A nanobody against the repressor DasR

A tryptophan in a short helix is the most distinctive residue of this site on DasR, an HTH-type transcriptional repressor from Bacillota. The binder is a nanobody, and both chains are numbered sequentially, with no antibody numbering scheme. Every structure and outcome here is a computed estimate, not a measurement.

Target: MEKNQSLHAYIKEELLNRIKTNKYKKGEKIPTELELCEDFGVSRTTIRTALNQLTLEGYLNRHQGRGTFVADQKVKQTLSQTVKRYSDQVAIQGKEAEITVLDIQVIPANEYIEHSLDVSLNDPIQRVERVRKANMEPTQYEISYIPWNVAPGITKTQAESSLYAALKEEFQVHIAKTIEHVEITLADERASSHLNCEQGAPCFYIETVAENEKGEKVEYSRAFFRGDKTNFVIERNYPFENNL

Starting nanobody: DVQLVESGGGLVQPGGSLRLSCAASGRTFSKQIFGWFRQAPGKAREFVVAINPEGDIYDAVSLEGRFTISRDNAKNTVYLQINSLRPEDTAVYYCASYEPPRGSKIPSRFAKEYWGQGTLVTVSS

Predicted starting complex, target first:
């Protein structure tokens, strides 16, 4: 395949642009295949291919006998080697981001926290509870555990902007590594309440341990992501063999 | 460096009250975070309460609000008010302060901690 863009890829991008600029609004029926053929001057097969790709990518929904409609867009979360602010990722997708701190408490480390953070039993741990929203819709419920001596006195304002940025800027804690364990789970009572979903709704569940440059564990978190509001994107580059 | 000296400990009856003081030396009292810890005989040191420069208070969940911290920047002193004393509150009480390593070009791992020598509180059984 040469560098020339295929006709269906061109049409796909144009239709996507119409969705992104609200020429086709969320929930709105788009023109029929025939109407699009006439508009673009192309074959039905070309239009169908573009529409099928947009549907597979989650931008459109097909309703039997009723037409094709603009879908609700999930919030994309990039799993990458760089730490990025939630608000920046949501803004790039044309959505309004918000982080609400529900509570900050100091608790004694239990055995699970002791193991997860390599702290002593009963060490003071800041338990920071947050909800992340996109366009006013809750998408993520997170509980972060940070030893007191790592970052004493984390404020709500710091946690509302970016916790990792606050750790770096206010407490000189430099995150060098995170280990994330991703599972599928069902929302419990607390997660469903804060995510505004039913108990038992499917969620991504991510446990994260963050380490500084010396390999010391500085933050442990548990996060619930609404499965119907989030997709995770992993991009891998496979260089030709001379990088081995 | 910061030096911290606790005072006000002693023997008290159950249900009584006690006020501990922590006199702090150093040039940056108003900018520091202060906390109280306690260590009962045979037990690990545990967090009681802390206060930041803005006056925000961080309580240990398990202590039922019986412990109140305050600061007096004019006297460079931090206080711990202990109410409704119980025999299980018998412990050595320690004052601590914390300075994050602001402006350092060399990354630091944790906030710098300073500790007092402690003051003994005994609640008769």
């Amino acid at each position: 395949m040469e560098k020339n863009q295929s006709l269906h890829a061109y049409i796909k991008e144009e239709l996507l642009n119409r969705i992104k600029t609200n020429k086709y609004k969320k929930g709105e029926k788009i023109p029929t295949e025939l109407e699009l053929c006439e508009d673009f001057g192309v074959s039905r097969t070309t239009i169908r291919t573009a529409l099928n790709q947009l549907t597979l990518e989650g931008y459109l929904n097909r309703h039997q006998g009723r037409g094709t409609f603009v879908a609700d867009q999930k919030v994309k979360q990039t799993l990458s080697q760089t730490v990025k602010r939630y608000s920046d990722q949501v803004a790039i997708q044309g959505k309004e981001a918000e982080i609400t701190v529900l509570d900050i408490q100091v608790i004694p480390a239990n055995e699970y926290i002791e193991h997860s953070l390599d702290v002593s039993l009963n060490d003071p741990i800041q338990r920071v509870e947050r909800v992340r929203k996109a366009n006013m819709e809750p998408t993520q419920y997170e509980i972060s555990y940070i030893p007191w001596n790592v970052a004493p006195g984390i404020t709500k304002t710091q946690a509302e902007s970016s916790l990792y940025a606050a750790l770096k800027e206010e407490f000189q804690v430099h995150i060098a590594k995170t280990i994330e364990h991703v599972e599928i789970t069902l929302a419990d009572e607390r997660a469903s309440s804060h995510l505004n979903c039913e108990q038992g709704a499917p969620c991504f569940y991510i446990e994260t341990v963050a380490e500084n440059e010396k390999g010391e564990k500085v933050e442990y978190s548990r996060a619930f992501f609404r499965g119907d509001k989030t997709n995770f994107v992993i991009e891998r580059n496979y260089p030709f063999e001379n990088n081995l | 460096d910061v030096q911290l000296v606790e005072s006000g400990g002693g023997l008290v009856q159950p249900g009584g009250s006690l006020r501990l003081s922590c006199a702090a030396s150093g040039r940056t009292f108003s900018k520091q975070i202060f906390g109280w810890f306690r260590q009962a005989p045979g037990k690990a040191r545990e967090f009681v309460v802390a206060i930041n420069p803005e006056g925000d208070i961080y309580d240990a969940v398990s202590l039922e609000g019986r412990f109140t911290i305050s600061r007096d920047n004019a006297k460079n002193t931090v206080y711990l008010q202990i109410n409704s004393l119980r025999p299980e509150d018998t412990a050595v009480y320690y004052c601590a302060s914390y300075e994050p390593p602001r402006g350092s070009k060399i990354p630091s791992r944790f906030a710098k901690e300073y500790w007092g020598q402690g003051t003994l509180v005994t609640v008769s059984s």

At the start, the nanobody's Phe47, Ala50, Tyr58 and Tyr98 surround that tryptophan, Trp148. Its Ile33, Tyr98 and Ala111 meet the target's Pro152, and its CDR3 loop reaches the target's Gln172 and His174. All replacements are in the nanobody.

The first design changes isoleucine 33 to phenylalanine in CDR1 and glycine 103 to serine in CDR3, and predicted binding is much weaker. Ile33 rests on the target's Pro152, whereas Gly103 has no lasting contact. A ring may be too bulky at 33, but the variant cannot be placed reliably, so the cause is uncertain.

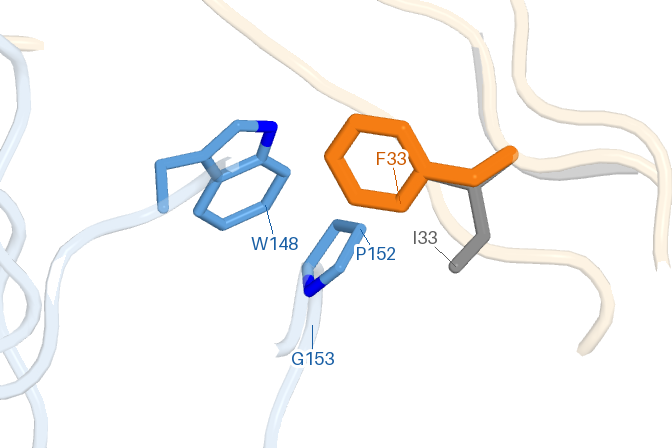
Isoleucine 33 (gray) to phenylalanine (orange), overlaid on the earlier pose, beside the target's Trp148, Pro152 and Gly153 (blue). Throughout, dashed lines are the polar contacts of just the one model drawn; only those that persist from model to model count as bonds in the text.

Changing proline 100 to asparagine and alanine 111 to lysine, both in CDR3, also weakens predicted binding greatly. Pro100 only grazes the target's Glu170, while Ala111 sits against its Pro152. No dependable pose emerges, though a long, charged lysine plausibly fits poorly where a methyl group lay.

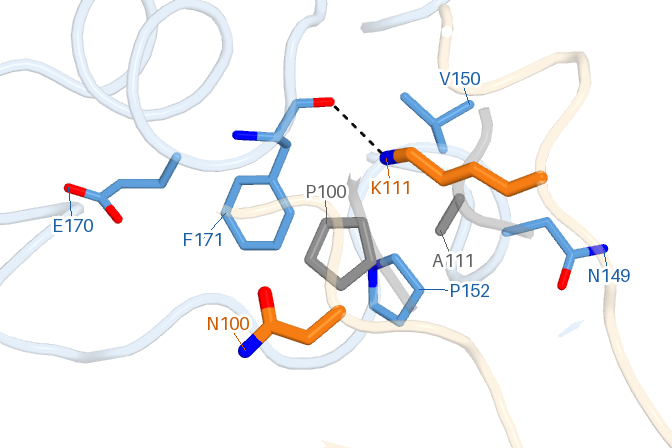
Proline 100 to asparagine and alanine 111 to lysine, near the target's Pro152, Glu170 and Phe171.

With tyrosine 98 to valine and phenylalanine 110 to tyrosine in CDR3, predicted binding is far weaker. Tyr98 spans the target's Trp148 and Pro152, and Phe110 covers its Asn149 and Val150. Valine offers less surface, and the added hydroxyl may lack a partner, but the pose is too uncertain to tell which matters. The starting nanobody remains the best design so far.

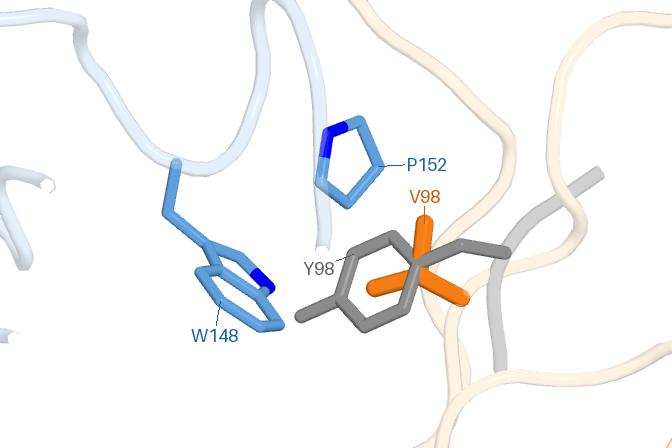
Tyrosine 98 to valine, beside the target's Trp148 and Pro152.

Proline 100 to isoleucine, together with glycine 103 to proline, makes predicted binding much stronger. Where the old residues contribute little, Ile100 lies against the target's Pro152 and Phe171, and Pro103 against its Gln172. The nanobody's Ser108 gains hydrogen bonds to the target's His174 and Glu213, while its Arg109 draws back from the target's Glu216. Added nonpolar contact and a stiffer loop may both help. This becomes the best design so far.

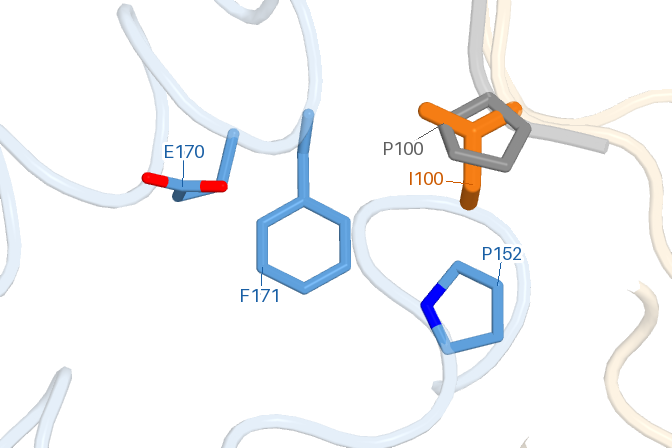
Proline 100 to isoleucine, near the target's Pro152, Glu170 and Phe171.

Next come alanine 50 to isoleucine in CDR2 and arginine 102 to histidine in CDR3, and predicted binding falls sharply. Ala50 lies directly on the target's Trp148, whereas Arg102 only brushes its Gln172. Crowding of the tryptophan is a reasonable guess, although no trustworthy pose confirms it.

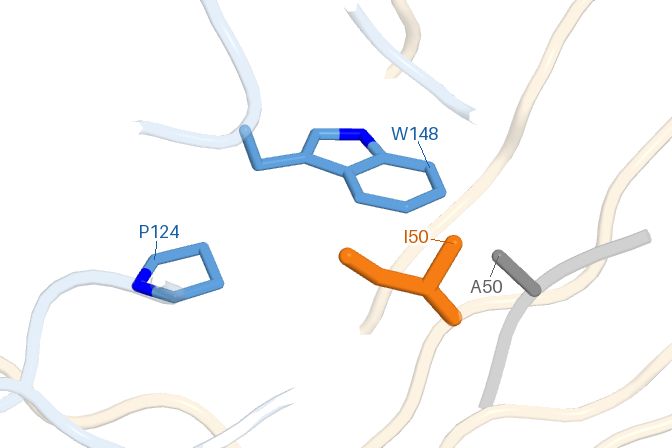
Alanine 50 to isoleucine, by the target's Pro124 and Trp148.

A design with isoleucine 33 to leucine and alanine 111 to glycine has much weaker predicted binding. Leu33 keeps the contact with the target's Pro152 and adds Trp148. Gly111, however, loses both alanine's contact with Pro152 and its backbone hydrogen bond to the target's Asn149. Removing the methyl group and loosening the backbone is the likelier cause.

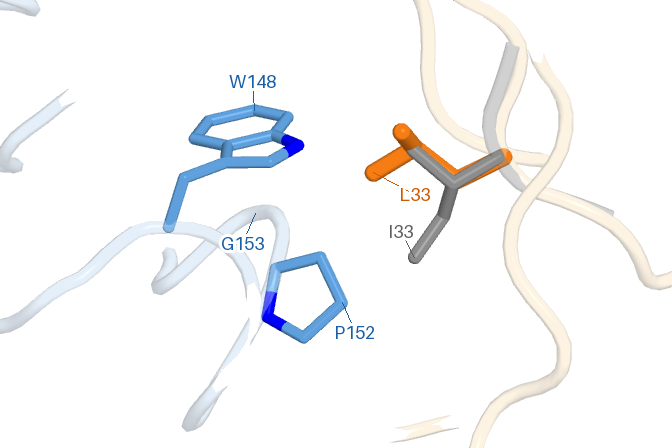
Isoleucine 33 to leucine, beside the target's Trp148, Pro152 and Gly153.

Predicted binding is again far weaker with tyrosine 58 to lysine in CDR2 and glutamate 113 to leucine in CDR3. Tyr58 covers the target's Trp148, Gly153 and Ile154 and hydrogen bonds to the backbone of the latter two, while Glu113 merely skims the target's Asn149. The new pose is unresolved, but lysine would be a poor substitute for a flat ring.

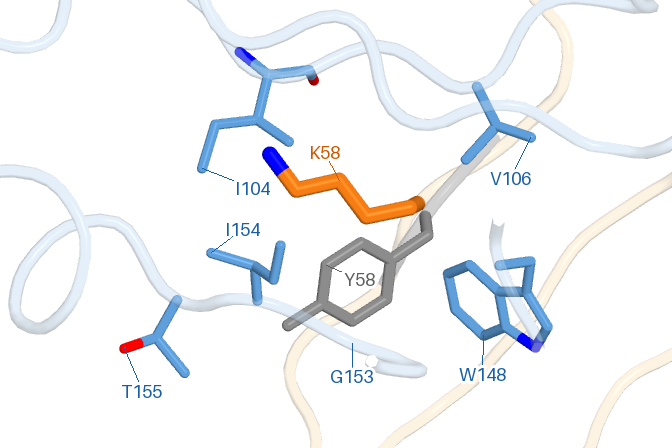
Tyrosine 58 to lysine, overlaid on the earlier pose, near the target's Trp148, Gly153 and Ile154.

Phenylalanine 34 to methionine in CDR1, paired with tyrosine 58 to phenylalanine, gives stronger predicted binding. Neither residue at 34 makes steady contact. Phe58 gives up the hydrogen bonds but stays on the target's Trp148 and Gly153 and now meets Thr155, while the nanobody's Ile33 eases off the target's Pro152. The ring seems to matter more than the hydroxyl, though Met34 may contribute indirectly. Both replacements pass into the best design so far.

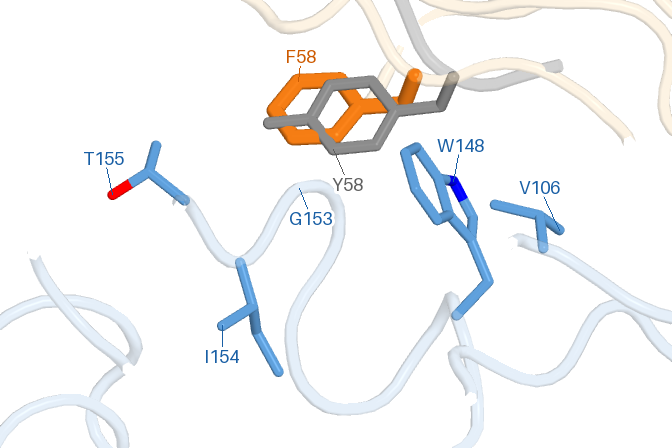
Tyrosine 58 to phenylalanine, beside the target's Trp148, Gly153, Ile154 and Thr155.

Isoleucine 57 to threonine in CDR2 and arginine 109 to serine in CDR3 leave predicted binding about the same. Position 57 has no regular partner either way. Arg109 by now only grazes the target's Phe171, Gln172 and Lys214, and serine still grazes Lys214, so little seems to be lost. Neither replacement is kept.

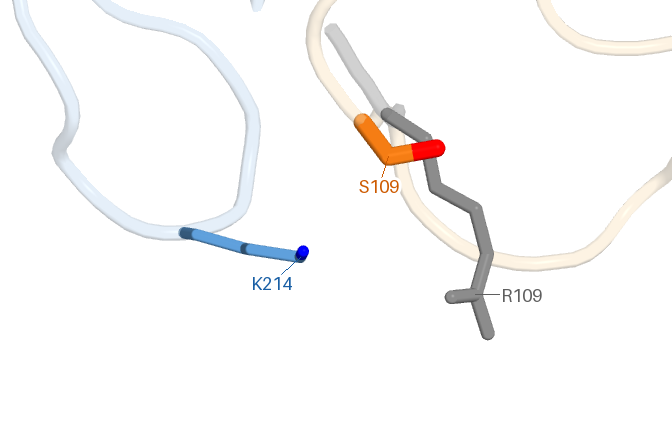
Arginine 109 to serine, near the target's Lys214.

Returning isoleucine 100 to proline while changing proline 103 to alanine weakens predicted binding. Position 100 lets go of the target's Pro152 and Phe171, and Ala103 hardly reaches its Gln172. The nanobody's Ser108 loses hydrogen bonds too, although its Ile33 regains the target's Pro152. This supports the value of Ile100 and Pro103 as a pair without separating them.

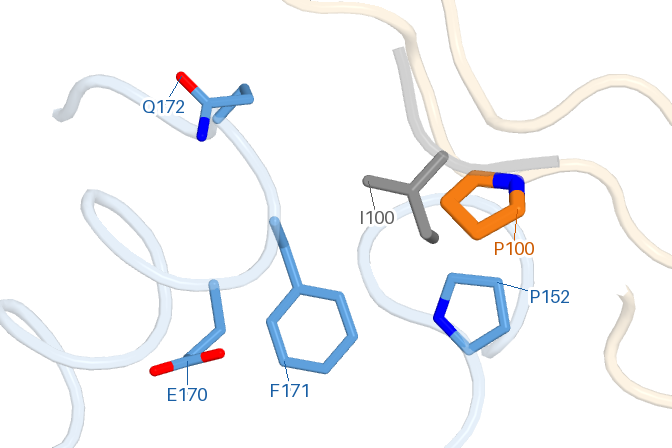
Isoleucine 100 to proline, near the target's Pro152, Phe171 and Gln172.

With isoleucine 33 to valine and serine 108 to proline in CDR3, predicted binding is essentially unchanged. Valine, like isoleucine, sits at the fringe of the target's Trp148 and Pro152. Pro108 trades serine's hydrogen bonds to the target's His174, Glu213 and Lys214 for simple contact with His174, which suggests those bonds are dispensable. The best design so far stands.

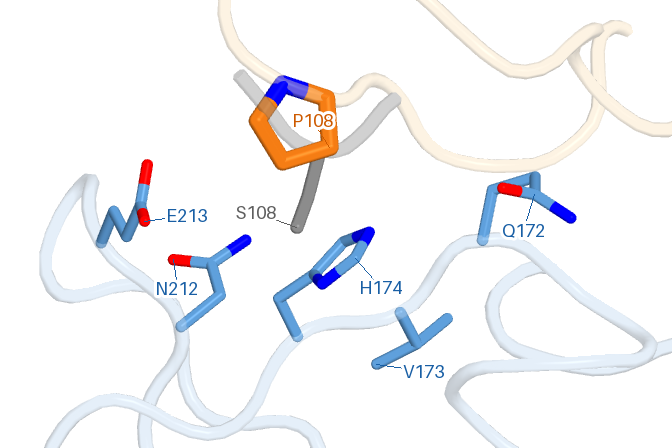
Serine 108 to proline, by the target's His174, Asn212 and Glu213.

Proline 103 to histidine and serine 108 to glutamine together give weaker predicted binding. His103 leaves the target's Gln172, and Gln108 replaces serine's hydrogen bonds with a faint touch on the target's Lys214. The nanobody's Ile33 returns to the target's Pro152. Because position 108 has already tolerated losing those bonds, suspicion falls more on 103.

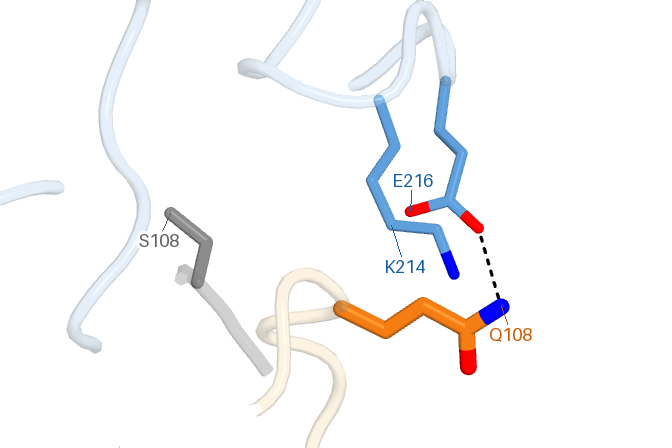
Serine 108 to glutamine, with the old binder overlaid on the new pose, near the target's Lys214 and Glu216.

For proline 107 to asparagine in CDR3 and serine 108 to tyrosine, predicted binding holds roughly level. Asn107 loses proline's contacts with the target's Glu213 and Lys214, and Tyr108 only brushes Lys214. The contacts do not explain why this costs so little, and neither replacement is carried forward.

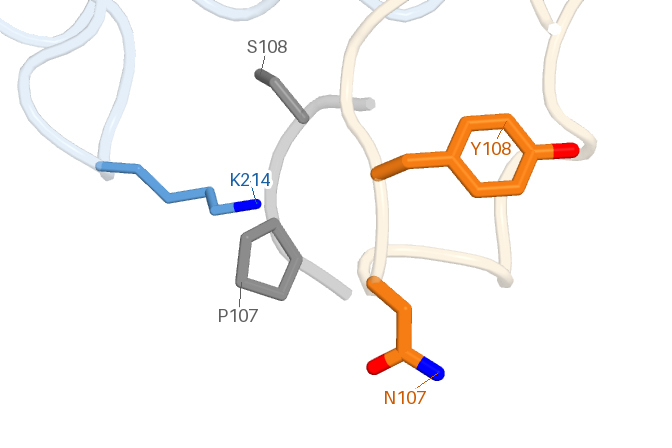
Proline 107 to asparagine and serine 108 to tyrosine, with the old binder overlaid on the new pose, near the target's Lys214.

Changing phenylalanine 58 to tyrosine and alanine 111 to leucine makes predicted binding far weaker, with no reliable pose. Tyrosine served at 58 in earlier designs, so the likelier problem is leucine crowding the spot where Ala111 meets the target's Asn149 and Pro152.

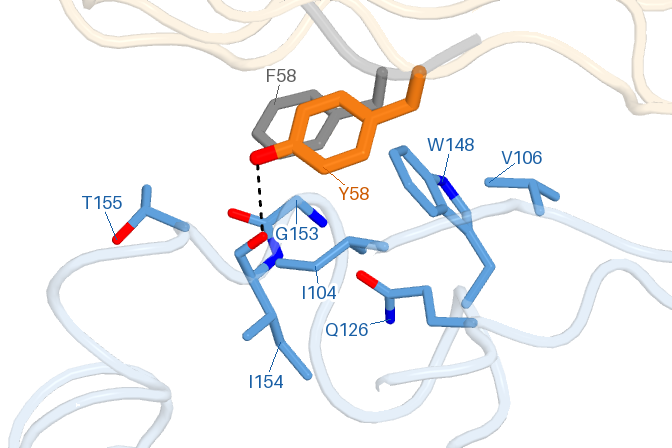
Phenylalanine 58 to tyrosine, near the target's Trp148, Gly153, Ile154 and Thr155.

The best design overall carries Met34, Phe58, Ile100 and Pro103. Its modelled interface is confident, and its predicted binding is much stronger than the starting nanobody's.

Final nanobody: DVQLVESGGGLVQPGGSLRLSCAASGRTFSKQIMGWFRQAPGKAREFVVAINPEGDIFDAVSLEGRFTISRDNAKNTVYLQINSLRPEDTAVYYCASYEIPRPSKIPSRFAKEYWGQGTLVTVSS

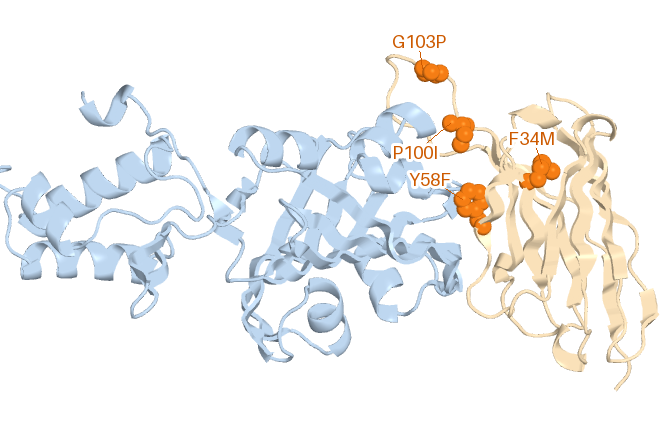
The final complex, with the target pale blue, the nanobody pale orange and side chains that differ from the start as orange spheres.

The predictions favor a close, largely nonpolar fit around the target's Trp148 and Pro152, with rings at nanobody positions 47, 58, 98 and 110 and small alanines at 50 and 111. They also favor isoleucine at 100, reaching the target's Phe171, together with proline at 103 against its Gln172. The nanobody's Asp59 and Val61 add backbone hydrogen bonds to the target's Val106, though neither is varied here. Positions 57 and 107 to 109 appear forgiving. Since replacements always come in pairs, the cautions are inferences: avoid bulk at 33 and 50, loss of the rings at 58 and 98, and anything larger or smaller than alanine at 111.